Reading the interface between a nanobody and a DUF695 domain

The starting design was a nanobody modelled against a DUF695 domain-containing protein from Actinoplanes. Residues are numbered sequentially along each chain, without an antibody numbering scheme.

Target: MTEQAVQIGLDLDGEGLPTSEQVAAVRRLERSIEAAIAADDTGELDGDEFGGGQVTLYLYGPDADRLLASVEQLVKDFPAADRWAELRYGDLDDPSALERRIQL

Starting nanobody: QVQLVESGGGLVQAGDSLRLSCAASGRKSILRSMGWFRQALGKEREFVAVISTSVGRTYYTDSVKGRFTISRDNAKNTVYLQMNSLKPEDTAVYYCARITSIIISGDGVVLKVSYWGQGTQVTVSS

Modelled complex:
Amino acid sequence: MTEQAVQIGLDLDGEGLPTSEQVAAVRRLERSIEAAIAADDTGELDGDEFGGGQVTLYLYGPDADRLLASVEQLVKDFPAADRWAELRYGDLDDPSALERRIQL
Amino acid sequence: QVQLVESGGGLVQAGDSLRLSCAASGRKSILRSMGWFRQALGKEREFVAVISTSVGRTYYTDSVKGRFTISRDNAKNTVYLQMNSLKPEDTAVYYCARITSIIISGDGVVLKVSYWGQGTQVTVSS
């Protein structure tokens, strides 16, 4: 089965280095996301990357649309300056995989 | 069911080069962020290099900058560490690592590791 991806982007309105409070808030969101994807069996939260005042959350599953749907409201409710999702409908090594960007 | 298998270690002379390989098995997303760490006898495991999903984002500990290069081949599900101009202080067991969290600060990187390989010995004689 092809592994698809959802990258959640959050603009933390910072100047590069995240505060300990911002990291803690994102980690709480991650725990909620893990619970939601487990409940809907839509995938897995793989990790995160903080840099440049933003954070990316990396999610994977067999169906990127279902995966995003299972966590979308949690992301929309998270206080951030901006939020988006980038979906990839194919494996990491597939150069022809379709990609979408969705404003949240 | 992630497995990371290092290879390419050995005994070399100061000034020599070695290339370490880390073959990953399991999900293809495992290569999202990968790193190399090393542990010398009697010391704690230390960060050497990390490569992130973003193209061109690599970070190195100061003692290896300019000598070591981390790279990734997604098609082969493999991460490499090219080690040039090796010194006796590079002697260590080198571990491939899968990174789940990266925090990039101006002059540093904070990492969380989810899986370790079993390690490969690199010994550099003077």

The binder's CDR3 lay along a target strand, with Thr100, Ile102 and Ile104 making backbone hydrogen bonds to Asp48 and Phe50. Binder Ser101 hydrogen-bonded to Arg27 and Asp48, while Ile103 rested against Pro18, Val23 and Phe50. Binder Arg32 and Arg98 formed salt bridges with Asp46, and Arg57 with Glu49.

All structures and outcomes here were computed, and none was measured. Each variant was built on, and compared with, the best design so far, called the incumbent.

1. K28T+V113Y changed Lys28 in CDR1, which grazed target Glu3 and Asp91, and Val113 in CDR3, which had no lasting contact. The predicted verdict was reduced binding. Neither new residue engaged the target. Losing a positive charge near acidic groups may have mattered, but the contacts explained little.

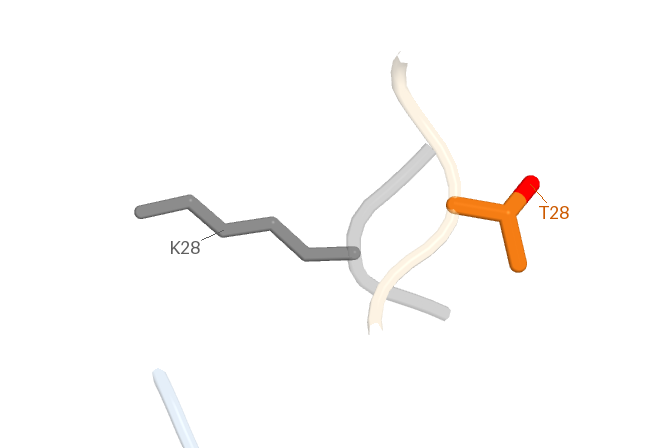
K28T, with the old binder laid onto the new pose, shows the old side chain in gray and the new in orange; target residues, blue in close-ups, are too distant to appear. Only one of the repeated predictions is pictured each time, with dashes for its possible hydrogen bonds; the text counts only contacts that most of the models share.

2. I104S+S105A altered CDR3, where Ile104 paired with the target's Phe50 backbone and Ser105 brushed Leu17. With these substitutions, affinity was expected to increase, and the variant became the incumbent. Ser104 kept the pairing and added a side-chain hydrogen bond to that backbone, while Ala105 settled against Leu17, a suitably nonpolar partner. Either could have helped.

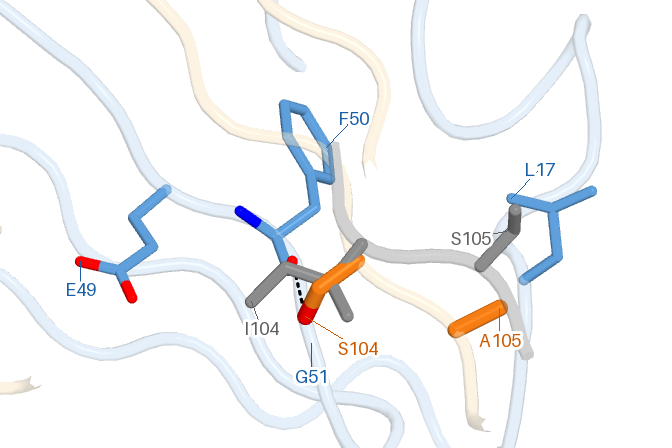
I104S+S105A is shown with target Leu17, Glu49, Phe50 and Gly51.

3. L31R+T53I replaced CDR1's Leu31, which touched target Leu92, and CDR2's Thr53, which touched Tyr58. The variant was predicted to bind about as strongly, so the incumbent stayed. Arg31 formed salt bridges with Asp91 and Asp93, and Ile53 reached both Tyr58 and Leu92. Exposed salt bridges may barely repay the cost of displacing water.

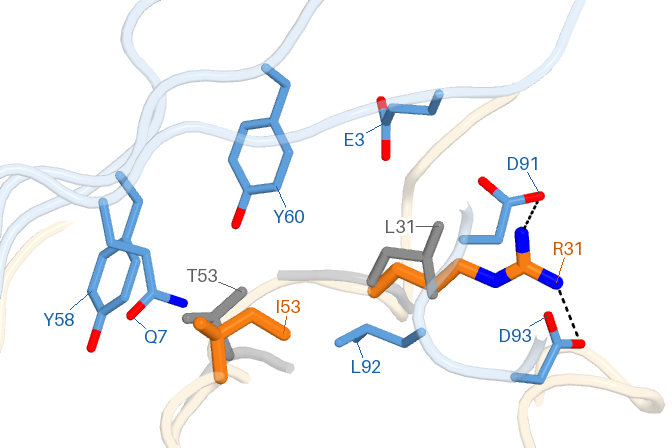
L31R+T53I is shown with target residues including Tyr58, Asp91, Leu92 and Asp93.

4. T53P+K112E changed Thr53, against target Tyr58, and CDR3's Lys112, which had no regular partner. The computed verdict was improved binding, making this the incumbent. Glu112 formed a salt bridge with target Arg27, and Pro53 stayed against Tyr58. Binder Ser52 gained a hydrogen bond to Tyr58, and the Leu31 backbone one to Tyr60. Charge complementarity, a stiffer CDR2 or both may have contributed.

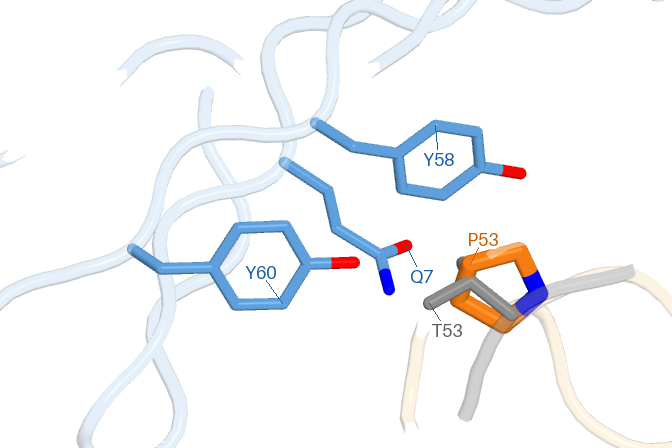
T53P is shown with target Gln7, Tyr58 and Tyr60.

5. S101T+S104N replaced serines that hydrogen-bonded to the target, Ser101 to Arg27 and Asp48 and Ser104 to the Phe50 backbone. Affinity was expected to stay about level, and the incumbent remained. Thr101 preserved the hydroxyl's bonds and added packing with Asp48 and Phe50. Asn104 kept only the backbone pairing, suggesting that the serine's extra bond was dispensable or compensated.

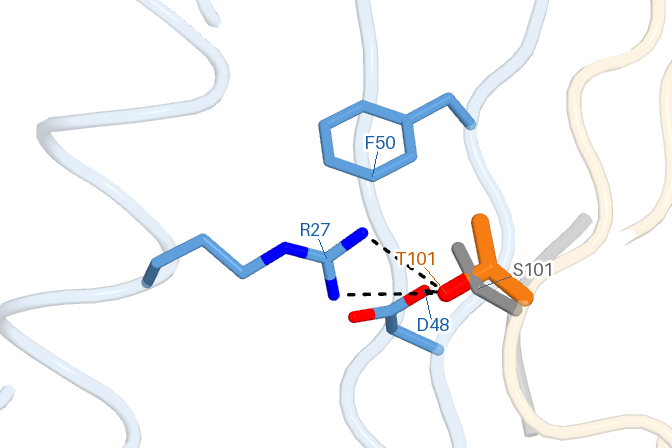
S101T is shown with target Arg27, Asp48 and Phe50.

6. T100L+S104P changed residues whose backbones paired with target Asp48 and Phe50, respectively. The variant was predicted to bind less strongly. Leu100 kept its pairing, but Pro104 merely leaned on Phe50 and Gly51, and binder Ala105 left Leu17. Proline has no amide hydrogen to donate, which plausibly frayed the strand pairing.

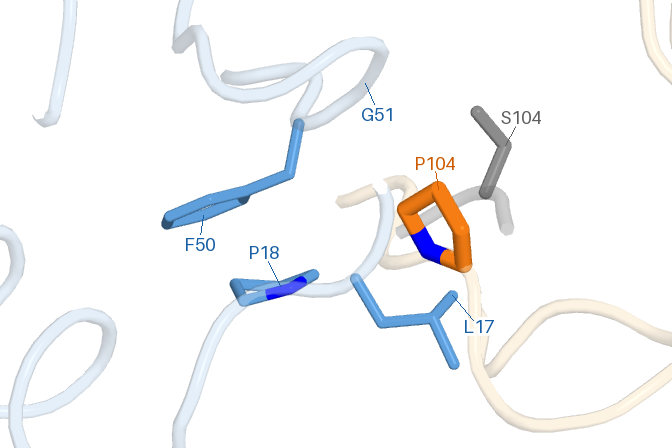
S104P is shown with target Leu17, Pro18, Phe50 and Gly51.

7. R32H+S52D replaced CDR1's Arg32, by now salt-bridged to target Glu3, Glu44 and Asp46, and Ser52, hydrogen-bonded to Glu49 and Tyr58. The predicted verdict was greatly reduced binding. His32 retained only contact with Tyr60, and Asp52 put a negative charge beside Glu49. Both substitutions appeared ill suited to this acidic face.

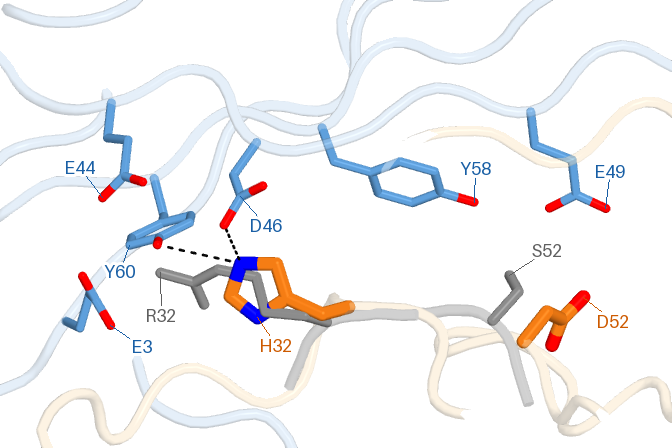
R32H+S52D is shown with target Glu3, Glu44, Asp46, Glu49, Tyr58 and Tyr60.

8. S52R+I103V changed Ser52, the partner of target Glu49 and Tyr58, and Ile103, nestled against Pro18 and Phe50. Affinity was expected to fall sharply. Val103 kept those neighbours. Arg52 bridged to Glu49, but binder Arg57 and Tyr59 lost contacts there, and Ser54 lost its bond to Tyr58. The long arginine may have crowded this network, although the smaller valine could also have cost something.

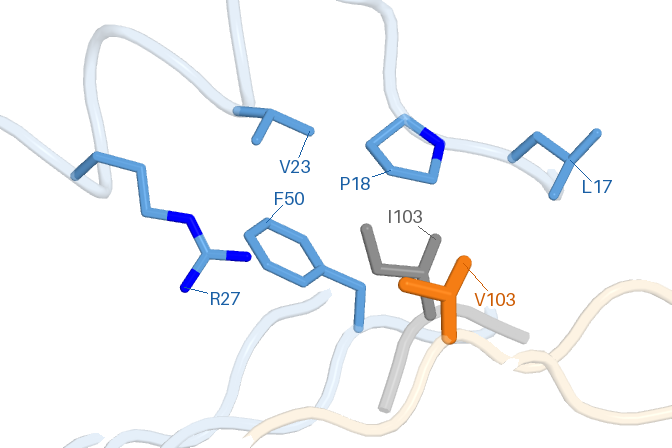
I103V is shown with target Leu17, Pro18, Val23, Arg27 and Phe50.

9. R57K+S101N altered CDR2's Arg57, salt-bridged to target Glu49, and Ser101, bonded to Arg27 and Asp48. The variant was predicted to bind far less strongly. Lys57 preserved the salt bridge, whereas Asn101 kept Asp48 but lost Arg27. Since threonine had held both, a small hydroxyl side chain seemed the better fit at 101.

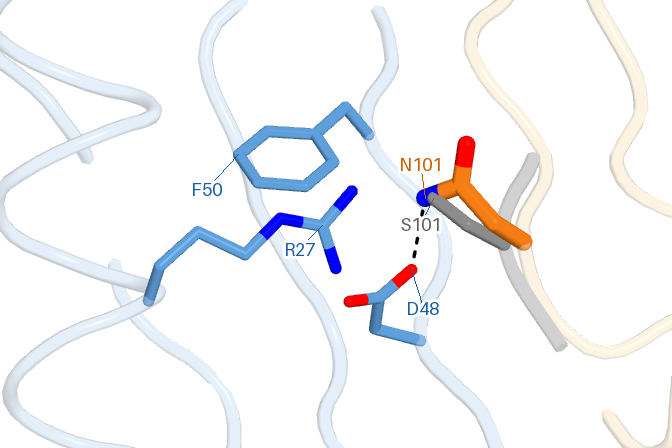
S101N is shown with target Arg27, Asp48 and Phe50.

10. Y59G+I102L replaced CDR2's Tyr59, which hydrogen-bonded to and lay against target Glu49, and Ile102, which touched Glu49 within the paired strand. The computed verdict was much weaker binding. Gly59 lost contact, while Leu102 kept isoleucine's interactions. The binder also moved, and its Arg32 lost Glu3 and Glu44. Removing the tyrosine or altering the branching at 102 may have unsettled the fit.

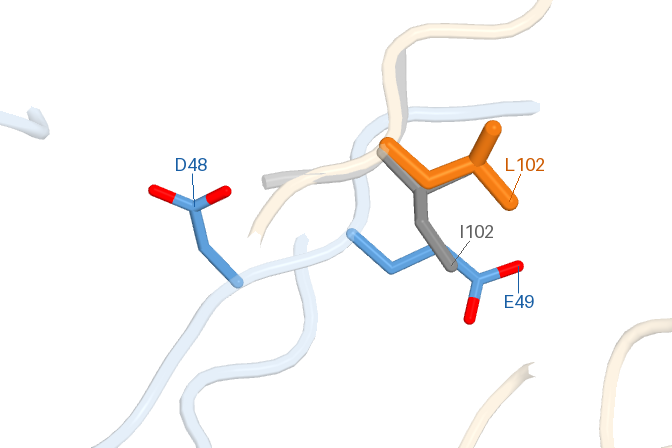
I102L is shown with target Asp48 and Glu49.

11. S54D+R98F changed CDR2's Ser54, hydrogen-bonded to target Tyr58, and CDR3's Arg98, salt-bridged to Asp46. Affinity was expected to decrease. Asp54 found new partners in Gln7, Tyr60, Arg88 and Leu92, but Phe98 made no lasting contact and binder Ser52 lost Tyr58. The gains apparently did not offset the lost bonds to Asp46 and Tyr58.

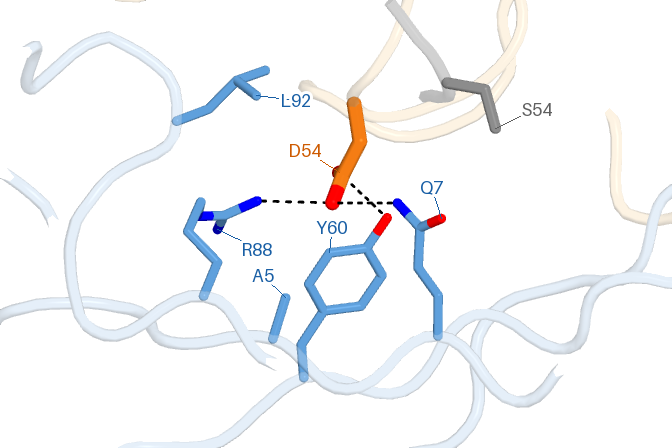
S54D, with the old binder laid onto the new pose, is shown with target Ala5, Gln7, Tyr60, Arg88 and Leu92.

12. R57H+S104L replaced Arg57, the salt-bridge partner of target Glu49, and Ser104, bonded to the Phe50 backbone. The variant was predicted to bind about as strongly and was not kept. His57 hydrogen-bonded to Glu49, while Leu104 maintained backbone pairing and touched Gly51. Some neighbouring contacts lapsed, yet both positions seemed tolerant while those core interactions survived.

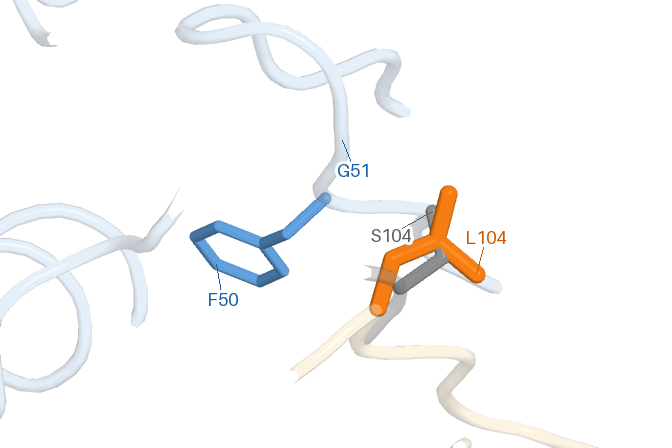
S104L is shown with target Phe50 and Gly51.

13. S54K+Y59G altered Ser54 and Tyr59, hydrogen-bonded to target Tyr58 and Glu49, respectively. The predicted verdict was reduced binding. Lys54 bonded to Thr56 and lay along Tyr58, but Gly59 again left Glu49 unattended, a likely cost. The drop was milder than with Y59G+I102L, hinting that Leu102 had done harm or Lys54 had compensated.

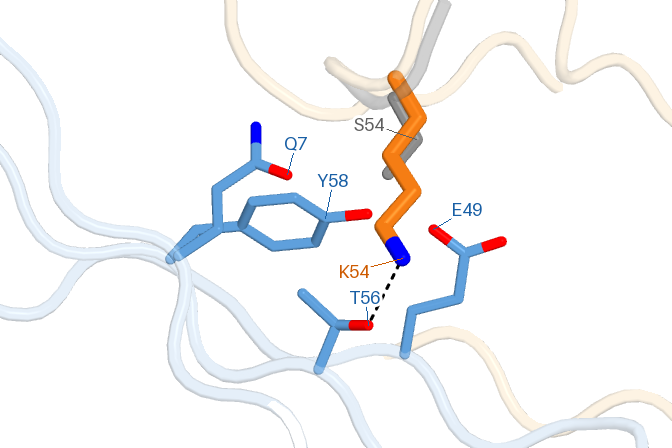
S54K is shown with target Gln7, Glu49, Thr56 and Tyr58.

14. Y59R+I102M changed Tyr59 and Ile102, both against target Glu49. Affinity was expected to drop steeply. Arg59 found no stable partner despite its complementary charge, and Met102 kept the backbone pairing but lost side-chain contact with Glu49. This glutamate seemed to need close-fitting neighbours more than another positive charge.

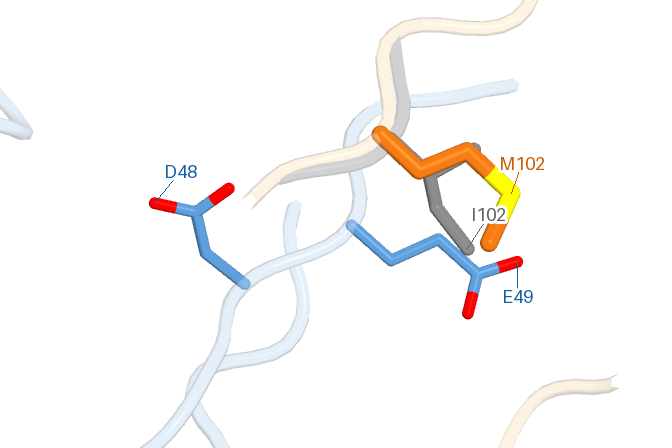
I102M is shown with target Asp48 and Glu49.

15. S52T+I102N replaced Ser52, bonded to target Glu49 and Tyr58, and the strand residue Ile102, against Glu49. The variant was predicted to bind much less strongly. Thr52 only skimmed Glu49, while Asn102 kept isoleucine's contacts. The binder shifted, and its Arg32 again lost Glu3 and Glu44. Position 52 may have lacked room for a methyl group, or 102 may have needed isoleucine's strand-favoring shape.

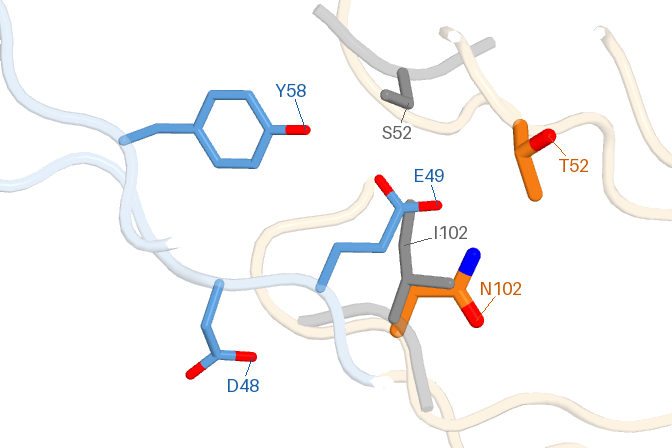
S52T+I102N is shown with target Asp48, Glu49 and Tyr58.

16. P53N+Y59T changed Pro53, against target Tyr58, and Tyr59, bonded to Glu49. The computed verdict was weaker binding. Asn53 stayed against Tyr58 and added a hydrogen bond to Tyr60, but Thr59 was apparently too short to reach Glu49. That loss, or a more flexible CDR2, could account for the decline.

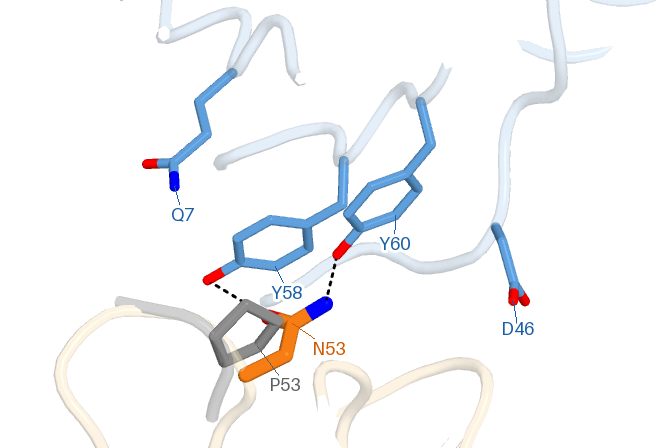
P53N is shown with target Gln7, Asp46, Tyr58 and Tyr60.

17. R32T+S104T replaced Arg32, bridging target Glu3, Glu44 and Asp46, and Ser104, bonded to the Phe50 backbone. Affinity was expected to decrease. Thr104 reproduced serine's bonds, whereas Thr32 touched Asp46 and bonded to its backbone but made no salt bridges. As with histidine, the missing positive charge was a likely cause.

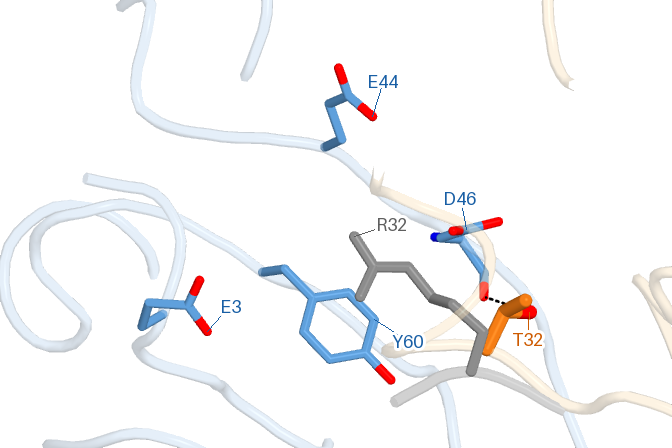
R32T is shown with target Glu3, Glu44, Asp46 and Tyr60.

18. K28R+R57K exchanged basic residues at Lys28, which grazed target Glu44, and Arg57, salt-bridged to Glu49. The variant was predicted to bind about as strongly, leaving the incumbent in place. Arg28 still grazed Glu44 and Lys57 kept the bridge. This apparent tolerance of lysine pointed to S101N as the larger problem in variant 9.

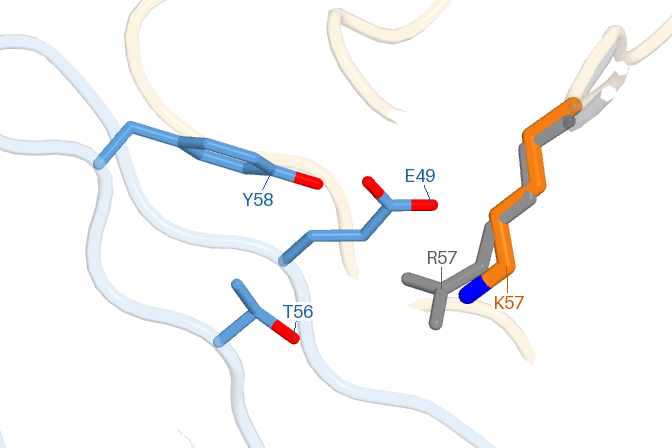
R57K is shown with target Glu49, Thr56 and Tyr58.

19. L31G+G108I changed Leu31, which touched target Leu92 and bonded through its backbone to Tyr60, and CDR3's Gly108, which had no consistent contact. The predicted verdict was improved binding, and the variant became the incumbent. Gly31 kept the backbone bond, framework Arg72 came against Leu92, and Ile108 reached Leu17. Added hydrophobic contact, a closer approach to Leu92 or both may have helped.

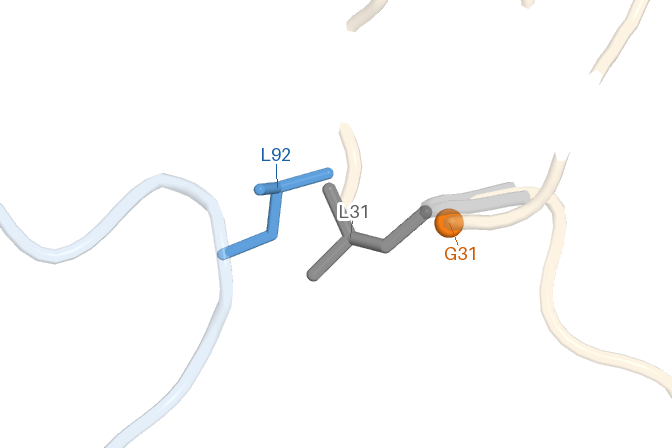
L31G is shown with target Leu92.

The best design overall carried L31G+T53P+I104S+S105A+G108I+K112E. It was predicted to bind far more strongly than the start, with a confidently modelled interface.

Final nanobody: QVQLVESGGGLVQAGDSLRLSCAASGRKSIGRSMGWFRQALGKEREFVAVISPSVGRTYYTDSVKGRFTISRDNAKNTVYLQMNSLKPEDTAVYYCARITSIISAGDIVVLEVSYWGQGTQVTVSS

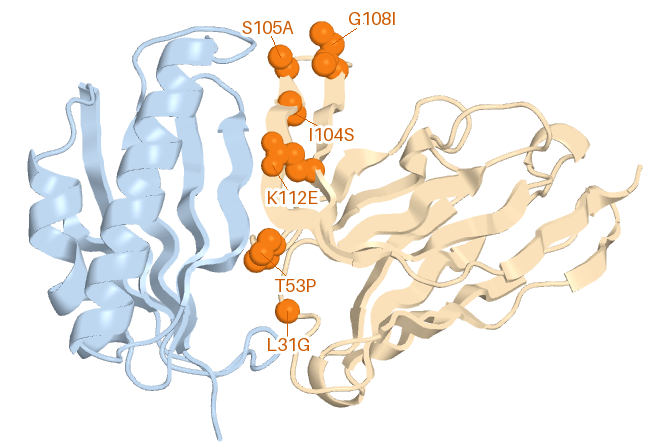
The whole final complex shows the target in pale blue, the binder in pale orange and side chains changed from the start as orange spheres.

Substitutions always came in pairs, so preferences at single positions remained inferences. The predictions favored a CDR3 backbone paired with target Asp48 and Phe50 through binder positions 100, 102 and 104, with isoleucine at 102 and 103 and serine or threonine at 101. Position 104 accepted varied side chains, though apparently not proline. Nonpolar Ala105 and Ile108 suited target Leu17, and Glu112 complemented target Arg27.

On the acidic face, the predictions favored binder Arg32 at Glu3, Glu44 and Asp46, and Arg98 at Asp46. Target Glu49 was best served by a small Ser52, an aromatic Tyr59 and a basic or hydrogen-bonding residue at 57. Binder Pro53 and Ser54 suited Tyr58, and the bond from position 31 to Tyr60 needed no side chain. The predictions argued against removing Arg32 or Arg98, enlarging or charging position 52, replacing Tyr59 or Ile102, placing asparagine at 101 and interrupting the backbone pairing.